Biochemist: The target is a type II toxin-antitoxin system RelE/ParE family toxin from Actinomycetes.

Target sequence: MPERQIRFPEQAWQQVEALPQRLRWTVQRAIFHLLDEPVPTLADPFPPGDPLPGAYELHLPADGVTIWYVVTPHDGNEVISIQLVRVDT

Starting minibinder: NEEEEREEERKIEEVPNLFDDFFKQPAEEARAQGEGEDEDEVVLRFTADMLEAFIEKLARFLENNRNVFSRSFRDLLSRTIDLLRRILRKLRQ

Structure prediction before any mutation:
């Protein structure tokens, strides 16, 4: 009965799948961390200036990665929806 | 010392594969059940039992290869396992 969900629009799923393996693993760990702490210190409300409810941007500066996600209540739990995974150049 | 570094690299590369499997298998099962189809989404859904089995697999892998891994990799994998255990504890409450 107790379970958790992470949702990916198809584009976001493909962005994670396209990452080089070492970076993909780092991103996967960061995504799991959101199940433990949905708004960690490196997450900012998103968009800046006019944030959407439950929308955040997580920064992984050591890896040059930014993750835009939404936290939604669902059946007494939080569902994490990964909207975009971007590698900074 | 180069032979030891090659062995560690081979074993280190197995851990990302274990994570990929844990990501992909639940997502494939959800897709087979039609979850997310209407929203054009991939749904990664897992139970406490699935998470516990994955944690046990990782912990066994760490213990079986302790002599191969550097301290920094052992620390990274241990912290990852600790994170997953926190998630499991919350899920079972």
């Amino acid at each position: 009965m107790p379970e958790r969900q992470i949702r990916f629009p198809e584009q976001a799923w493909q962005q994670v799948e396209a990452l080089p393996q070492r970076l993909r693993w780092t991103v996967q760990r960061a995504i799991f961390h959101l199940l433990d702490e949905p708004v960690p210190t490196l997450a900012d409300p998103f968009p800046p200036g006019d944030p959407l409810p439950g929308a955040y941007e997580l920064h992984l500066p050591a890896d040059g990665v930014t993750i835009w996600y939404v936290v939604t209540p669902h059946d007494g739990n939080e569902v994490i929806s990964i909207q975009l995974v971007r590698v900074d150049t | 010392n180069e032979e030891e570094e090659r062995e560690e690299e081979r074993k280190i590369e197995e851990v990302p594969n274990l994570f990929d499997d844990f990501f992909k298998q639940p997502a494939e099962e959800a897709r087979a059940q039609g979850e997310g189809e209407d929203e054009d989404e991939v749904v990664l859904r897992f139970t406490a039992d699935m998470l516990e089995a994955f944690i046990e697999k990782l912990a066994r892998f760490l213990e079986n290869n302790r002599n191969v891994f550097s301290r920094s990799f052992r620390d990274l994998l241990s912290r990852t396992i600790d994170l997953l255990r926190r998630i499991l504890r919350k899920l079972r409450q």

Structural biologist: All structures and effects on binding here are computed predictions, not measurements.

Biochemist: Is the predicted effect of Val15Glu in the binder enhancing, neutral or detrimental?

Structural biologist: Strongly detrimental. Val15, in helix 1, rests against the target's Trp25. Glutamate loses that contact, making only a backbone hydrogen bond to the target's Gln21, and the binder's Pro16 leaves Trp25 too. A charge probably suits this aromatic surface poorly. The starting design remains our template.

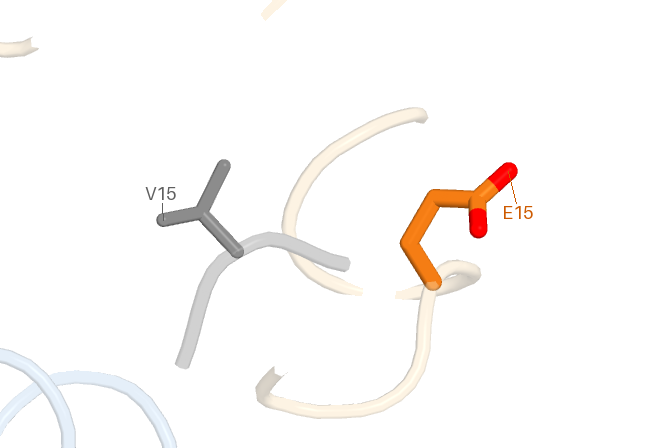
Val15Glu, with the old binder overlaid on the new pose and no target residue near enough to draw; close-ups show old side chains gray, new ones orange and target residues blue. Only one of the repeated predictions is pictured each time, with dashes for its possible hydrogen bonds; only those that persist from model to model count as bonds in the text.

Biochemist: Tell me what Lys24Glu does to predicted affinity.

Structural biologist: It lowers it. Lys24, in helix 1, only grazes the target's Glu17, and glutamate finds no lasting partner. Further off, the binder's Pro16 loses the target's Gln21 and Trp25. The cost may come from that rearrangement, though its cause is unclear.

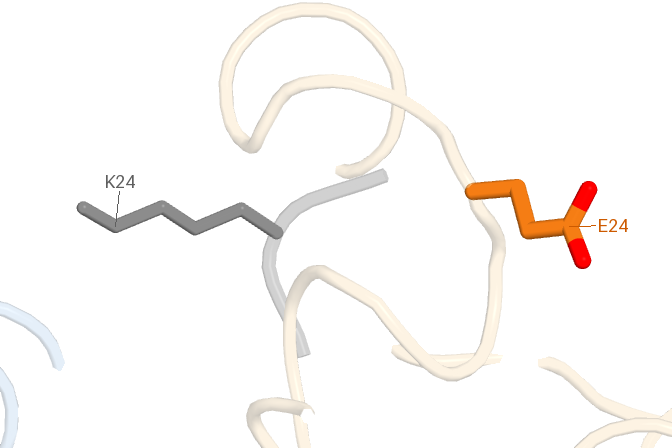
Lys24Glu, with the old binder overlaid on the new pose and no target residue near enough to draw.

Biochemist: Is modelled binding lower or higher after Asn17Asp?

Structural biologist: Essentially the same. Both side chains hydrogen-bond from helix 1 to the target's Gln21, so the charge seems to add little. The template keeps asparagine.

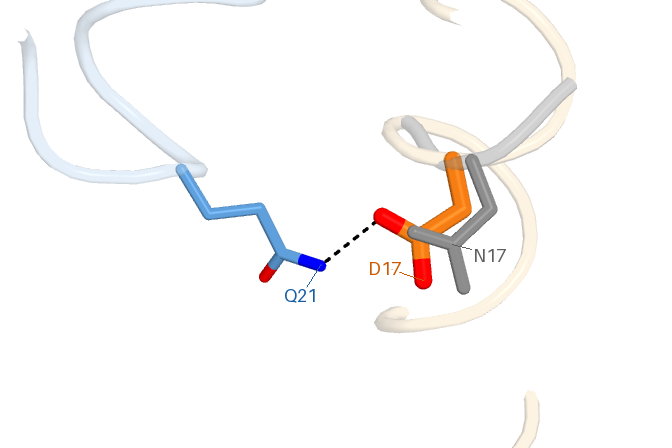
Asn17Asp with the target's Gln21.

Biochemist: Is the Lys24Tyr mutant predicted to be better, worse or a tie?

Structural biologist: Worse. Tyrosine gains no consistent contact in place of lysine's faint one. As with glutamate, the binder's Pro16 loses Gln21 and Trp25, and its Asn17 switches from the target's Gln21 to Gln28. Such different side chains giving a similar shift suggests an indirect effect on how helix 1 sits.

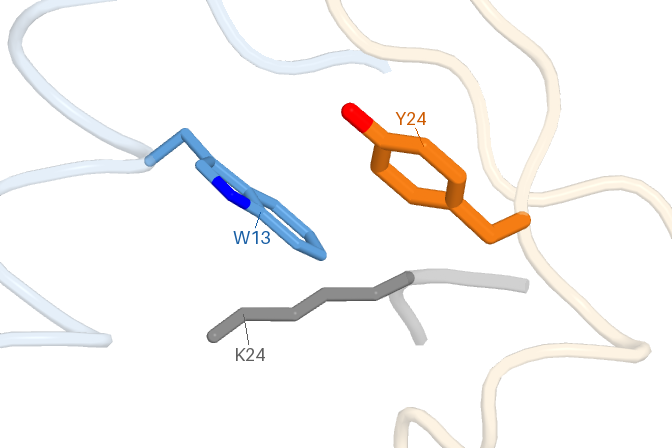
Lys24Tyr with the target's Trp13, the old binder overlaid on the new pose.

Biochemist: Up, down or flat: computed binding after Pro16Arg?

Structural biologist: Up. Proline lies against the target's Gln21 and Trp25. Arginine keeps both and reaches its Arg22 as well. The long side chain may cover enough surface to outweigh the two neighbouring positive charges, and removing proline may ease helix 1. This mutant becomes the template.

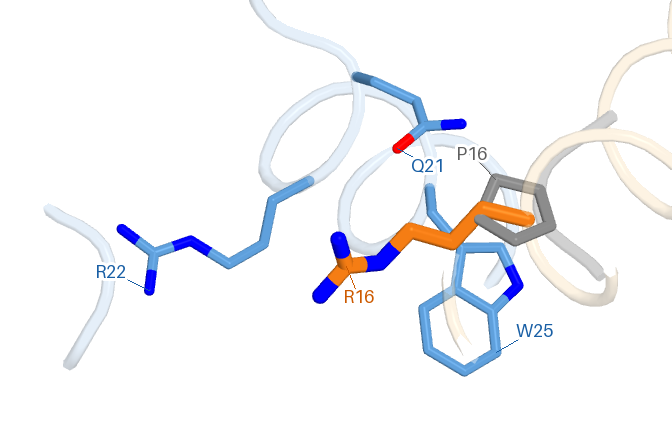
Pro16Arg with the target's Gln21, Arg22 and Trp25.

Biochemist: Is Lys90Leu bad news for predicted binding?

Structural biologist: Yes, it is. From helix 3, lysine forms a salt bridge with the target's Asp36 and a hydrogen bond to its backbone. Leucine can make neither and merely brushes the target's Arg4, Leu35 and Asp36. Losing that polar anchor probably explains the drop, so lysine stays.

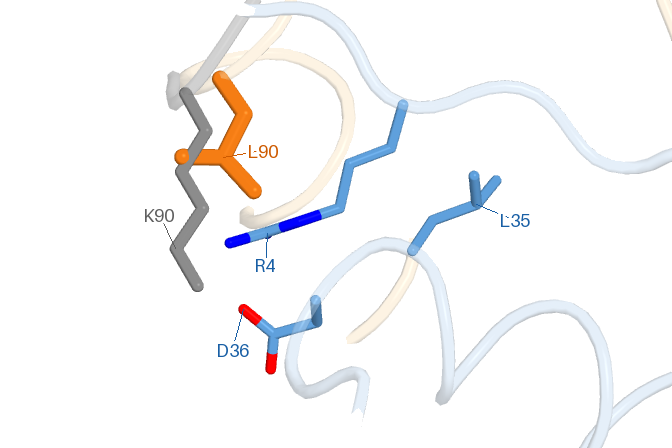
Lys90Leu with the target's Arg4, Leu35 and Asp36.

Biochemist: How would you classify the predicted effect of Glu13Lys?

Structural biologist: Neutral. Glu13, in helix 1, hydrogen-bonds to the target's Gln21 through its backbone, while lysine makes only glancing contact. Neither that bond nor the charge seems important, and the template is unchanged.

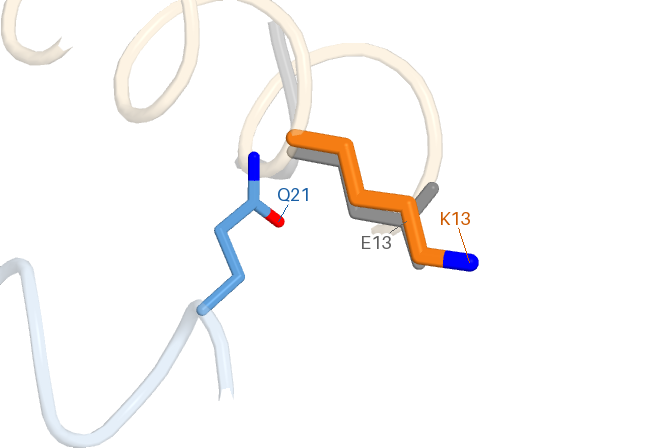
Glu13Lys with the target's Gln21.

Biochemist: What does Phe46Ile do to modelled affinity?

Structural biologist: It raises it. Phe46, in the binder's strand, pairs with the backbone of the target's Arg4 and touches its Ile6 and Phe32. Isoleucine keeps the pairing and Ile6 but loses Phe32. Elsewhere, the binder's Arg31 regains a salt bridge to the target's Glu10, while its Phe23 loses Phe8 and Trp13. These mixed contacts don't explain the gain, though a beta-branched residue may suit the strand. Ile46 joins Arg16 in the template.

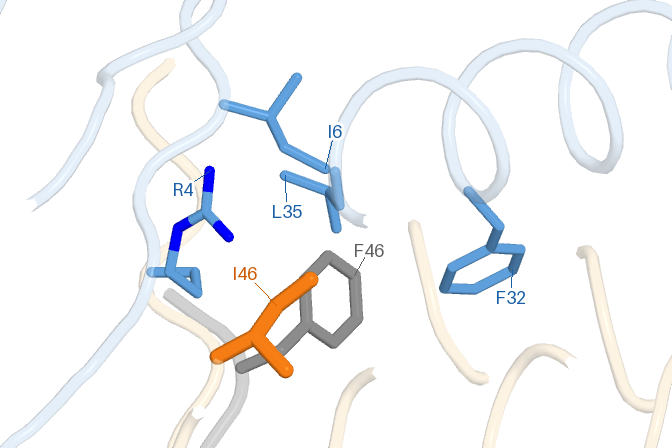
Phe46Ile with the target's Arg4, Ile6, Phe32 and Leu35.

Biochemist: Does Asp20Ser leave predicted binding lower or higher?

Structural biologist: Neither. Aspartate, in helix 1, makes a salt bridge with the target's Arg24 and hydrogen bonds to its Gln21 and Gln28. Serine still hydrogen-bonds to Arg24 and Gln28, and the binder's Arg16 picks up Gln21, which may compensate. The template keeps aspartate.

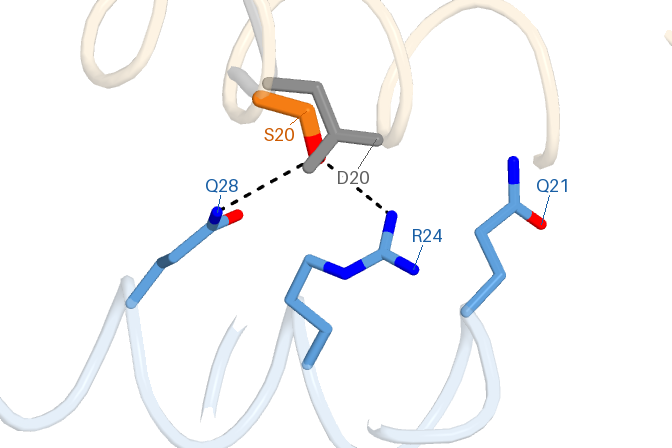
Asp20Ser with the target's Gln21, Arg24 and Gln28.

Biochemist: Better, worse or tie for Ile87Leu in the predictions?

Structural biologist: A tie, so isoleucine stays. It sits in helix 3 against the target's Phe32, Leu35 and Asp36. Leucine retains only Leu35, yet a similar hydrophobic volume apparently suffices.

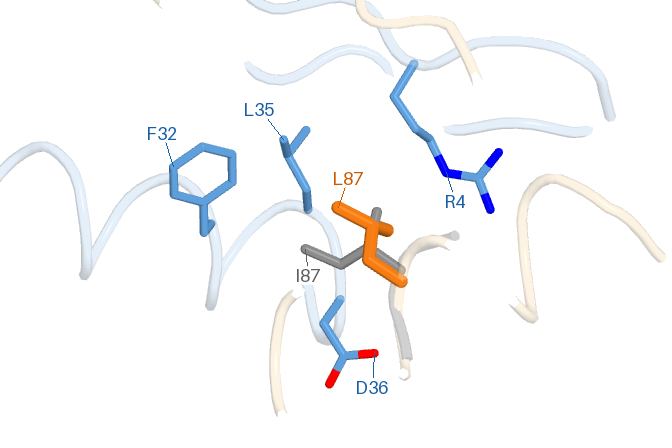
Ile87Leu with the target's Arg4, Phe32, Leu35 and Asp36.

Biochemist: Does computed binding go up, down or stay flat with Leu83Tyr?

Structural biologist: Down. Leucine, in helix 3, meets the target's Phe32, His33 and Asp36. Tyrosine keeps these and adds a hydrogen bond to the backbone of its Arg29, but the binder's Ile87 loses Phe32 and its Ile46 loses Ile6. The bulkier ring may unsettle neighbouring packing by more than the new bond repays.

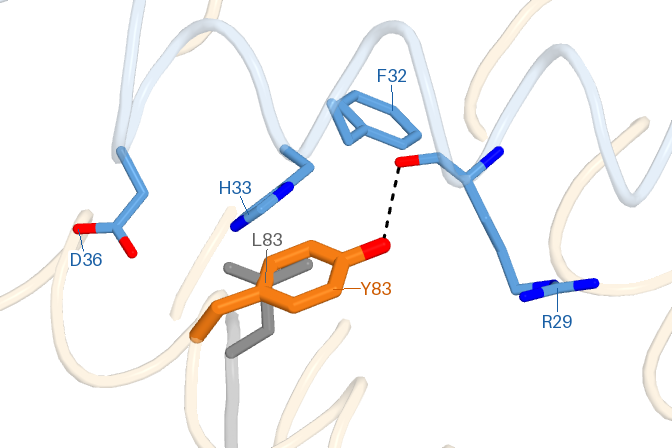
Leu83Tyr with the target's Arg29, Phe32, His33 and Asp36.

Biochemist: Should we expect Asp40Gly to be bad news for binding?

Structural biologist: No, neither good nor bad in the prediction. This loop residue bonds to the target's Glu10 backbone to backbone, which glycine does too. The side chain looks dispensable, but the template stays as it is.

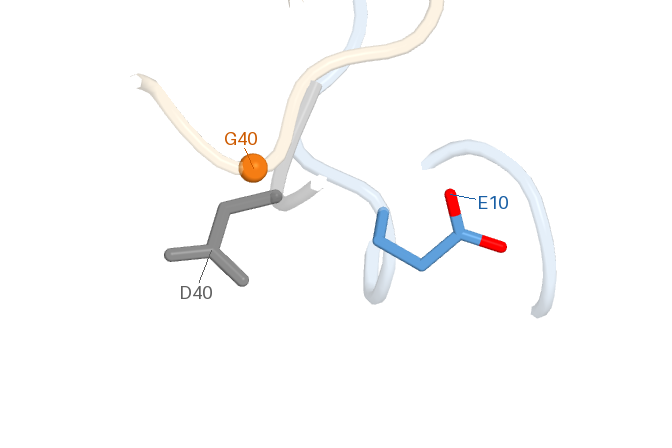
Asp40Gly with the target's Glu10.

Biochemist: Is Lys24Asp modelled as enhancing, neutral or detrimental?

Structural biologist: Neutral, and it isn't adopted. Lysine hardly reaches the target's Glu17, and aspartate puts a negative charge near it without evident cost. Simple repulsion is therefore a poor explanation for Lys24Glu, although that mutant came from an earlier template.

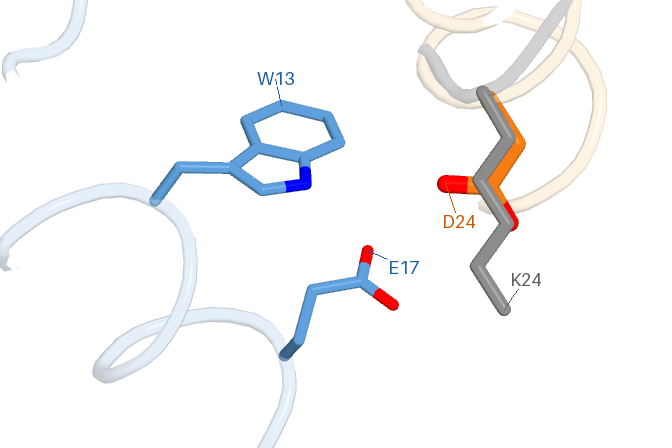
Lys24Asp with the target's Trp13 and Glu17.

Biochemist: Tell me how Glu41Phe affects predicted affinity.

Structural biologist: It leaves it about the same. In the strand, glutamate forms a salt bridge with the target's Arg7, whereas phenylalanine leans on its Phe8 and Pro9. Nonpolar contact seems an even trade for the ion pair, so glutamate stays.

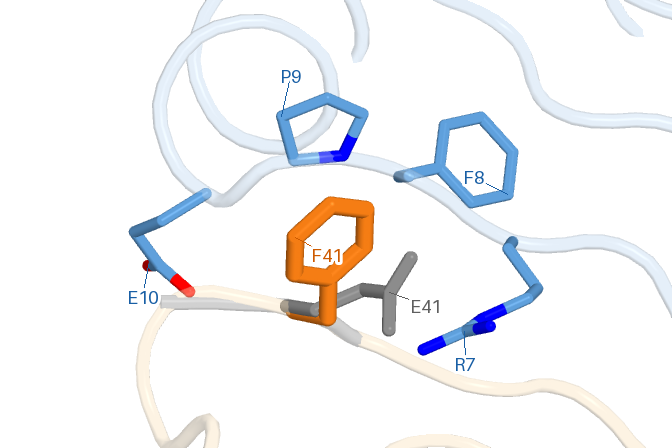
Glu41Phe with the target's Arg7, Phe8, Pro9 and Glu10.

Biochemist: Lower or higher computed binding with Phe19Val?

Structural biologist: Much the same. Phenylalanine, in helix 1, touches the target's Trp25 and Phe32. Valine reaches both, plus Gln28, so a ring appears unnecessary. The template is unchanged.

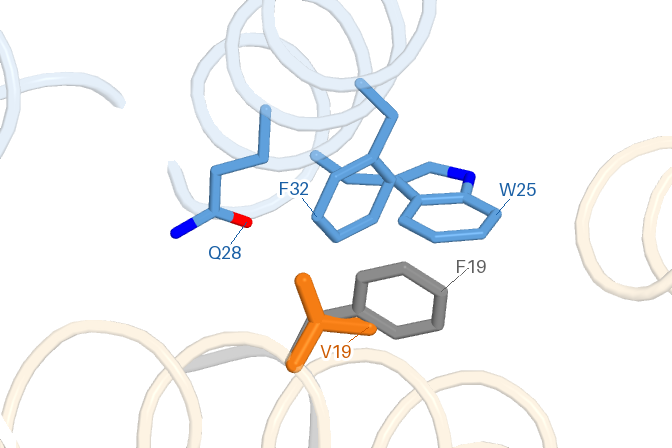
Phe19Val with the target's Trp25, Gln28 and Phe32.

Biochemist: Do the predictions tag Leu44Ile as better, worse or a tie?

Structural biologist: A tie. Both strand residues pair with the backbone of the target's Ile6 and contact its Phe8 and Trp13. Isoleucine loses the side-chain contact with Ile6 at no apparent cost. Beta-branching alone is evidently no guarantee of a gain, and leucine stays.

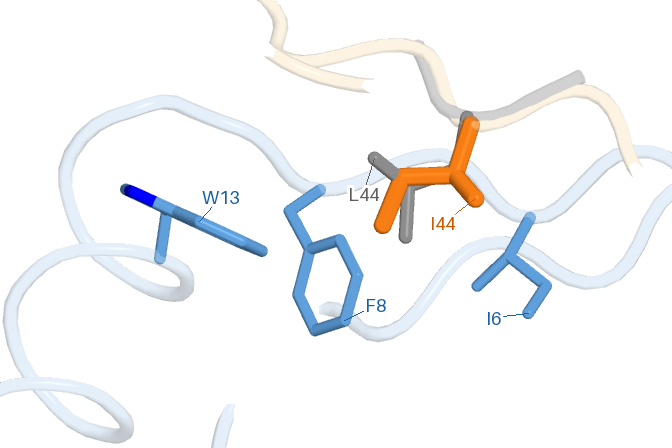
Leu44Ile with the target's Ile6, Phe8 and Trp13.

Biochemist: Which design comes out best overall?

Structural biologist: Pro16Arg/Phe46Ile, which is predicted to bind better than the starting design and has a confidently modelled interface.

Its sequence is: NEEEEREEERKIEEVRNLFDDFFKQPAEEARAQGEGEDEDEVVLRITADMLEAFIEKLARFLENNRNVFSRSFRDLLSRTIDLLRRILRKLRQ

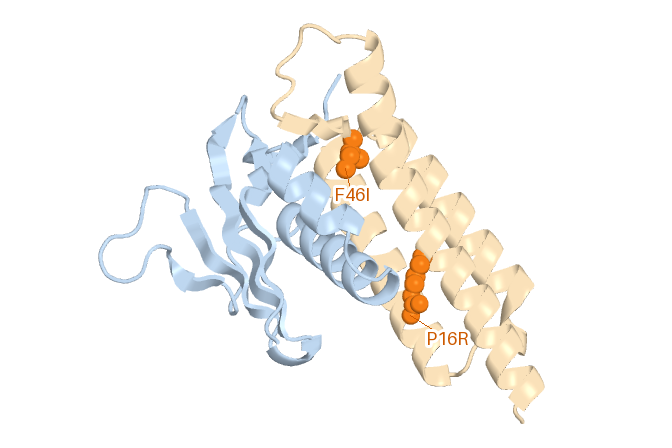
The whole final complex, with the target pale blue, the binder pale orange and the Pro16Arg/Phe46Ile side chains as orange spheres.

Biochemist: So what does this target want from a binder?

Structural biologist: The predictions favor a strand paired with the target's edge, flanked by helices covering its aromatic residues. Binder positions 40, 42, 44 and 46 bond to the backbone of the target's Glu10, Phe8, Ile6 and Arg4. Isoleucine is preferred to phenylalanine at 46, and either leucine or isoleucine serves at 44.

Around the target's Trp25 and Phe32, they favor nonpolar binder residues: valine at 15, phenylalanine or valine at 19, leucine at 83, and isoleucine or leucine at 87. The binder's Phe22, Phe23, Phe73 and Leu76 also cover this surface, but are untested. At the rim, they favor arginine over proline at 16, a hydrogen-bonding side chain at 20, and Lys90 facing the target's Asp36. Binder positions 13, 17, 40 and 41 tolerate the changes tried.

The changes to avoid are glutamate at 15, leucine at 90, the bulk of tyrosine at 83 and, for less clear reasons, glutamate or tyrosine at 24.